# Mutating a minibinder against the AbiEii toxin

The target is the nucleotidyl transferase AbiEii toxin (type IV toxin-antitoxin system) from Halorubrum ezzemoulense.

Target sequence: MLSASPSGSSPEAVASNRLYSVEEIFAEKLRAIYQRGAARDYYDLYQLLETDSVAINFADVEPAFDAKCKHDGLTVDLNDGLPDEQQETIRHQWETTLPDLTGDPPAFEMVWEQLDTAISQQGSP

Starting binder: MSEAQRRRLAELRDRHRRLAEFMPFFLAGAAADPDYSPELVGKFRAYFDRRLAQYREAIREVLQ

Predicted structure:
């Protein structure tokens, strides 16, 4: 039993380097939303919130997000929430394409509102 | 096993199951994404592996 735990991943990746926290994964998917946006990206963000319910610390998400955006040449203010211009396109994909990938996704309006709230509440007031 | 321990065990098993079900969906999408290098997808995989192992260890501790 004990031997199975340490063989799961590289010890240096886990012990010596904090590179891939849930906050960094969240920040990367959030960057992808602003660069291009797809229903899958929104679904992945929502599922990260739902499945790893240890609270995501958005104070740690924001600097990771800012660094990723700077690398890609994006300027985004998280206080503005989700990119509203995408909403209708993502709603359409959620209803027509996403079920083929996920089976029975949660209601789009609920997911959008929860993500929008989570993102805009962590921005500087 | 106490009722509190039974409730905790059920909670841990549910979290582990949901994360284990999400992992292949997330990684398949990331691997198909041209913006993500294989190195970055590997880092995503390491996160999921670590969290799943942590849930398994927590379950093991409750059962002791």
């Amino acid at each position: 039993m004990l031997s199975a735990s340490p063989s799961g991943s590289s010890p240096e990746a886990v012990a010596s380097n904090r590179l891939y926290s849930v906050e960094e994964i969240f920040a990367e998917k959030l960057r992808a939303i602003y660069q291009r946006g797809a229903a899958r990206d929104y679904y992945d963000l929502y599922q990260l919130l739902e499945t790893d319910s240890v609270a995501i610390n958005f104070a740690d998400v924001e600097p990771a997000f800012d660094a990723k955006c700077k690398h890609d040449g994006l300027t985004v203010d998280l206080n503005d929430g989700l990119p509203d211009e995408q909403q209708e396109t993502i709603r359409h994909q959620w209803e027509t394409t996403l079920p083929d990938l996920t089976g029975d996704p949660p209601a789009f309006e609920m997911v959008w509102e929860q993500l929008d709230t989570a993102i805009s509440q962590q921005g500087s007031p | 096993m106490s009722e509190a321990q039974r409730r905790r065990l059920a909670e841990l098993r549910d979290r582990h199951r949901r994360l284990a079900e999400f992992m292949p969906f997330f990684l398949a999408g990331a691997a198909a994404d041209p913006d993500y290098s294989p190195e970055l997808v590997g880092k995503f995989r390491a996160y999921f592996d670590r969290r799943l192992a942590q849930y398994r260890e927590a379950i093991r501790e409750v059962l002791q």

All structures and binding effects here are model predictions, not experimental findings.

## Step 1: F25I, F44Y and R60H

Do these binder mutations diminish binding?

Prediction: No, binding is about the same, so the starting design remains the parent.

In the binder's first helix, F25 packs against target R40, Y43, L101 and T102 and makes a backbone hydrogen bond to R40. The smaller I25 reaches only T102. In the second helix, Y44 keeps the contact with target I25 and adds Y20, which may compensate. Position 60 has no steady contact either way.

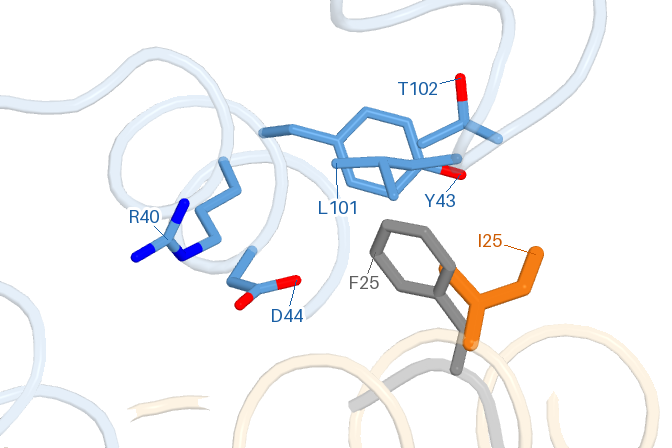
F25I beside target R40, Y43, D44, L101 and T102, with the old side chain gray, the new one orange and target residues blue. Only one of the repeated predictions is pictured each time, with dashes for its possible hydrogen bonds; the discussion ignores those that don't recur across predictions.

## Step 2: F25Y and R51P

Does this variant improve on the parent?

Prediction: No, it is a large step backward.

The model cannot place the variant confidently. Y25 adds a hydroxyl, while P51 removes a salt bridge to target D52 and may kink the second helix. Either could be responsible.

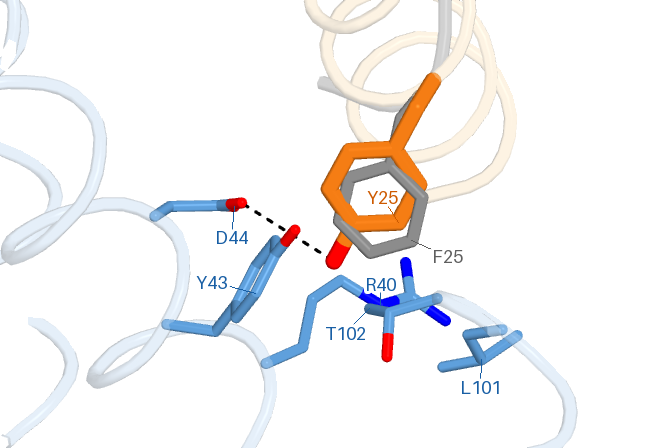
F25Y near target R40, Y43, D44, L101 and T102.

## Step 3: R18Q, F26Y and Y36L

Would ordering this variant give a better binder?

Prediction: No, a far worse one.

No reliable binding mode emerges. In the parent, R18 only grazes the target, F26 lies against target I25, K29 and D44, and the loop residue Y36 hydrogen-bonds to target E28. Leucine cannot make that bond, and tyrosine may fit poorly at 26, but the effects cannot be separated.

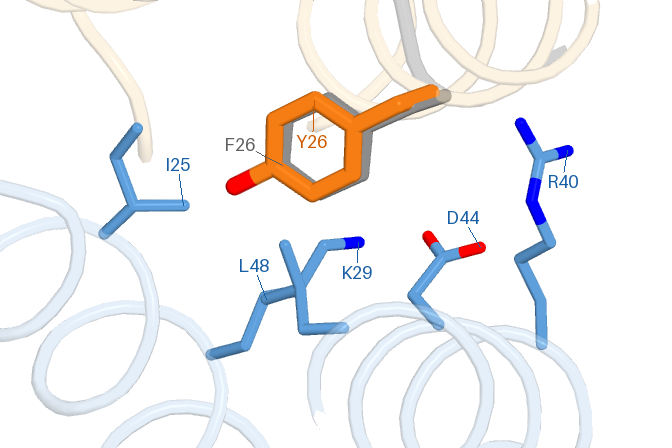
F26Y among target I25, K29, R40, D44 and L48.

## Step 4: F44Y and R51F

What happens to affinity with this pair?

Prediction: Affinity falls sharply.

The variant's placement is uncertain. Because F44Y was tolerated in step 1, suspicion falls on R51F, which trades the salt bridge to target D52 for a bulky, uncharged ring.

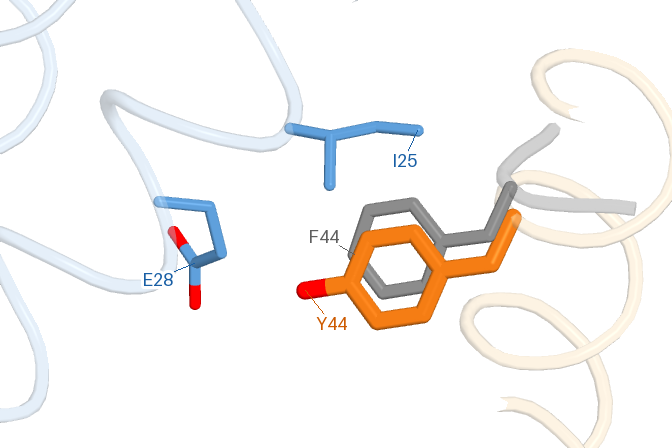
F44Y beside target I25 and E28.

## Step 5: M23K and Q54V

How is this variant expected to compare with the parent?

Prediction: Binding is likely improved, and both mutations are carried forward.

Neither position, one in each helix, touches the target steadily before or after. Contacts do not explain the gain, which may arise within the binder itself.

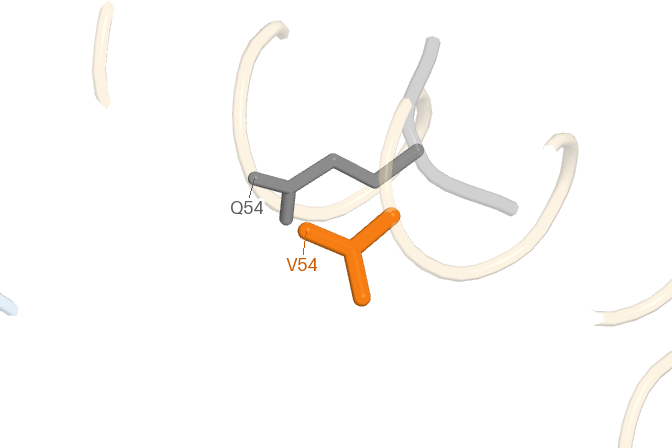
Q54V, with no target residue close enough to draw.

## Step 6: R15N, F22Q and Y36Q

Is this combination an upgrade?

Prediction: No, a downgrade.

F22, in the first helix, covers target D44, Q47, L48 and T51. Q22 keeps Q47 and hydrogen-bonds to T51, but leaves D44 and L48. Q36 loses the hydrogen bond to target E28, and N15 gives up only glancing contacts. New packing appears elsewhere, but apparently does not make up for removing the aromatic rings.

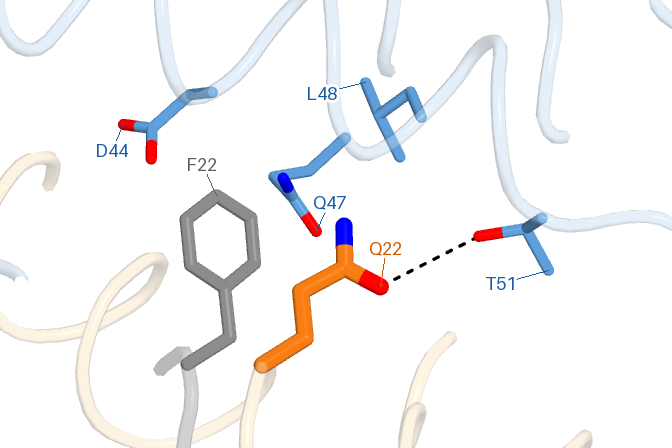
F22Q facing target D44, Q47, L48 and T51.

## Step 7: F26E and R51Y

Is binding diminished in this variant?

Prediction: Yes, greatly diminished.

The model finds no dependable arrangement. E26 would put a negative charge beside target D44, where a nonpolar ring sat, and Y51 cannot form the salt bridge to target D52. Both are plausible causes.

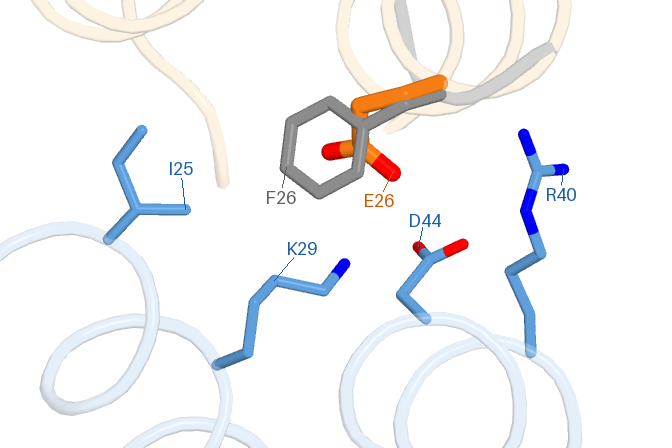
F26E, laid onto the earlier design's pose, near target I25, K29, R40 and D44.

## Step 8: A28K, L40Q and R50N

Does this variant improve on the parent?

Prediction: Yes, an improvement, and it becomes the new parent.

In the second helix, Q40 keeps leucine's packing against target Y20 and adds a hydrogen bond to it. N50 gives up arginine's bond to the Y20 backbone, and K28 makes no steady contact. Meanwhile, binder K43 and A46 settle against target L19, and binder D35 gains a salt bridge to target R31. This closer fit may explain the gain, though no single mutation can be credited.

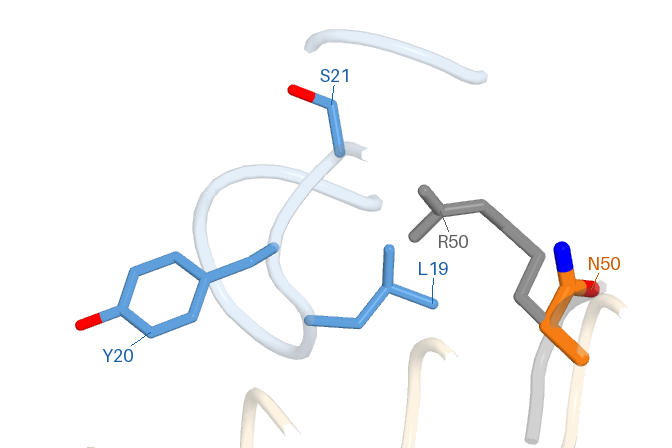
R50N beside target L19, Y20 and S21.

## Step 9: P24R and E61R

Would ordering this pair give a better binder?

Prediction: Yes, a better binder, and both mutations are kept.

Neither position has a steady target contact, and the binder even loses its R18 salt bridge to target E50 and its Y47 hydrogen bond to target D52. The contacts therefore offer no explanation. Removing proline might steady the first helix, but P24R is not tested alone.

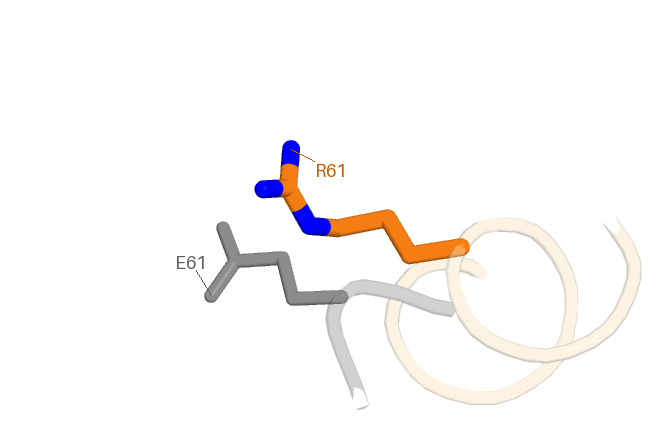
E61R, with no target residue near enough to show.

## Step 10: K43T and R51Q

What happens to affinity with these mutations?

Prediction: Affinity drops steeply.

K43, in the second helix, runs along target R18, L19 and Y20 and hydrogen-bonds to the backbone of N17 and Y20. The short T43 keeps only packing against Y20. Q51 loses the salt bridge to target D52 and contact with V54, and binder Y55 also lets go of D52. Weakening both sites together probably accounts for the drop.

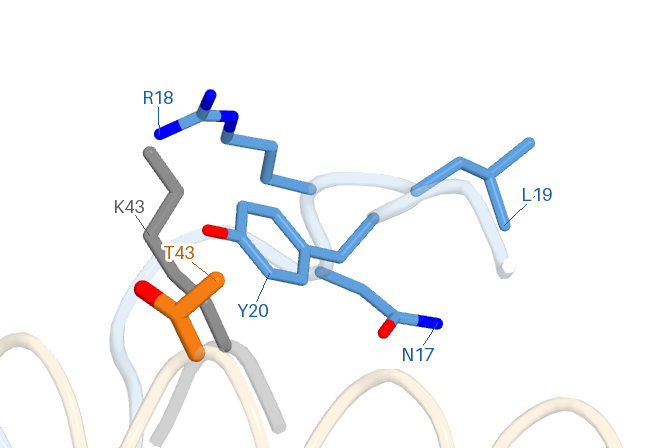
K43T alongside target N17, R18, L19 and Y20.

## Step 11: F25I and R51M

How is this variant expected to compare with the parent?

Prediction: Binding is likely comparable, and the parent stays.

I25 retains target Y43, L101 and T102 but loses R40. M51 leaves target D52 and touches G8 instead. New contacts, including a salt bridge from binder D33 to target R40, may offset these losses. The R51 salt bridge thus appears dispensable in this setting.

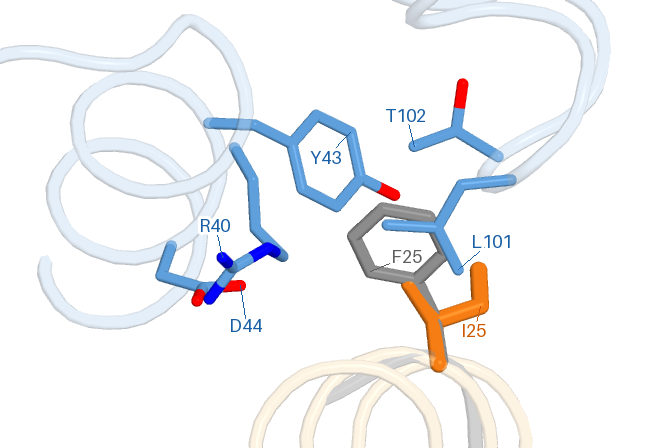
F25I against target R40, Y43, D44, L101 and T102.

## Step 12: D35S and F44L

Is this pair an upgrade?

Prediction: No, it is a downgrade.

In the binder's loop, D35 forms salt bridges with target R31 and R36, and neutral S35 makes no steady contact. L44 still packs against target Y20 and I25, so the lost charge is the more visible suspect. However, binder Y36 also loses its bond to target E28, and K43 slips away from target L19.

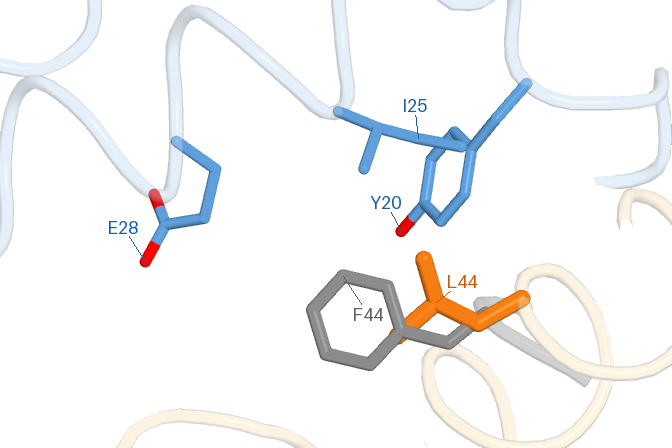
F44L near target Y20, I25 and E28.

## Step 13: F26W and A46L

Do these mutations diminish binding?

Prediction: Yes, severely.

W26 keeps phenylalanine's partners and adds target L48, while L46 still meets target L19. Yet the binder shifts position, and its K43 loses target N17 and L19. One or both larger side chains may be too bulky for the original fit.

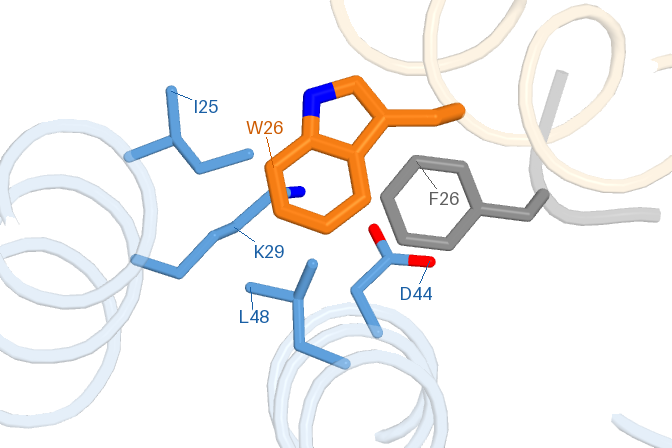
F26W among target I25, K29, D44 and L48.

## Step 14: F25K, A46E and Y47W

Does this variant improve on the parent?

Prediction: No, a step backward.

K25 keeps the backbone bond to target R40 and adds a bond to the T102 backbone, but no longer packs against R40, Y43 or L101. E46 places a charge against nonpolar target L19. W47 retains target V22 and I25 and adds L48. Binder K43 again loses target N17 and L19, and no one mutation can be singled out.

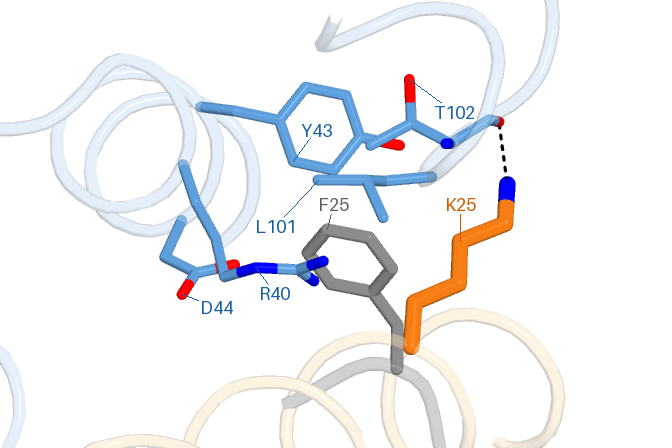
F25K beside target R40, Y43, D44, L101 and T102.

## Step 15: F22S and Q40R

Would ordering this variant give a better binder?

Prediction: No, a much worse binder.

The small S22 keeps only target Q47 from the patch that F22 covered. Binder R40 hydrogen-bonds to target Y20 and pairs with E28, but approaches the like-charged K68. Binder K43 and A46 also leave target L19. Together with step 6, this suggests that position 22 needs a large nonpolar side chain.

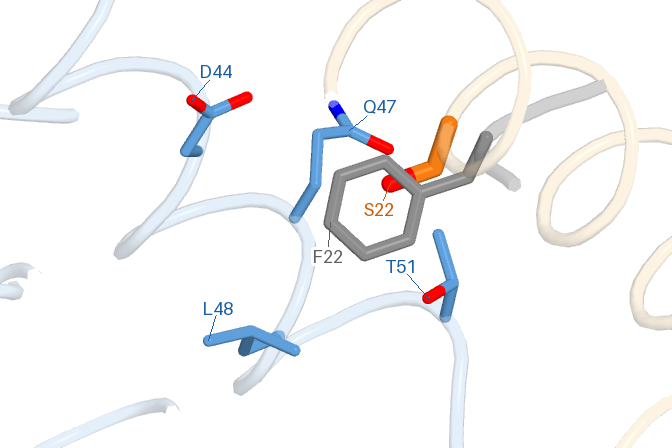
F22S facing target D44, Q47, L48 and T51.

## Step 16: L19S and F26K

What happens to affinity with this pair?

Prediction: Affinity falls a long way.

The variant has no trustworthy placement. Binder L19, in the first helix, packs against target T51, which serine may be too short to reach. K26 would bring a positive charge near target I25 and K29. Either change may contribute.

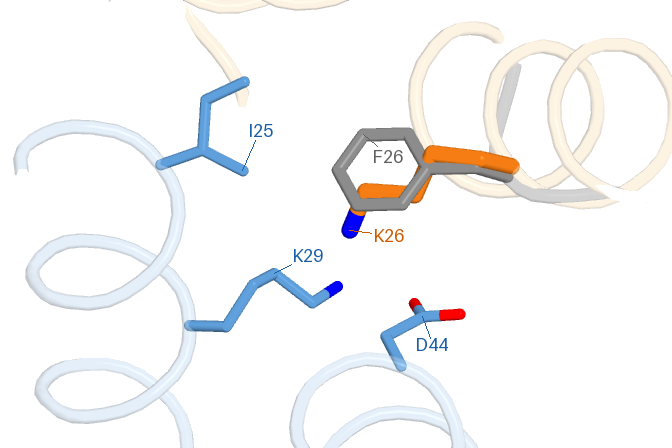
F26K, laid onto the earlier design's pose, near target I25, K29 and D44.

## The final design

The best design comes from step 9 and carries M23K, P24R, A28K, L40Q, R50N, Q54V and E61R. It is predicted to bind far better than the starting design, with a confidently modelled interface.

Final binder: MSEAQRRRLAELRDRHRRLAEFKRFFLKGAAADPDYSPEQVGKFRAYFDNRLAVYREAIRRVLQ

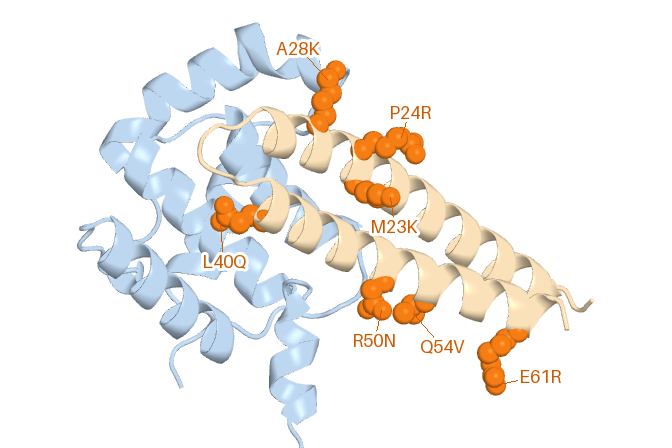
The final complex, with the target pale blue, the binder pale orange and side chains that differ from the start as orange spheres.

## What this target wants

The predictions favor a nonpolar face on the binder's first helix: F22 over target D44, Q47, L48 and T51, F26 against target I25, K29 and D44, and phenylalanine or isoleucine at 25, facing target L101 and T102. In the loop, they favor acidic D33 and D35 opposite the target's arginines, and Y36 bonded to target E28.

On the second helix, they favor the long K43 and small A46 along target N17 to Y20, with aromatic residues at 44 and 47 around target I25. R51 and Y55 engage target D52, although methionine at 51 is tolerated alongside F25I.

Avoid small or polar residues at 22, any of the tested replacements for F26, loss of charge at 35, shortening K43, and proline, glutamine or aromatic rings at 51. Each appears only in combination with other mutations, so these cautions are inferences. Positions away from the interface also deserve attention, since steps 5 and 9 improve predicted binding through residues with no steady target contact.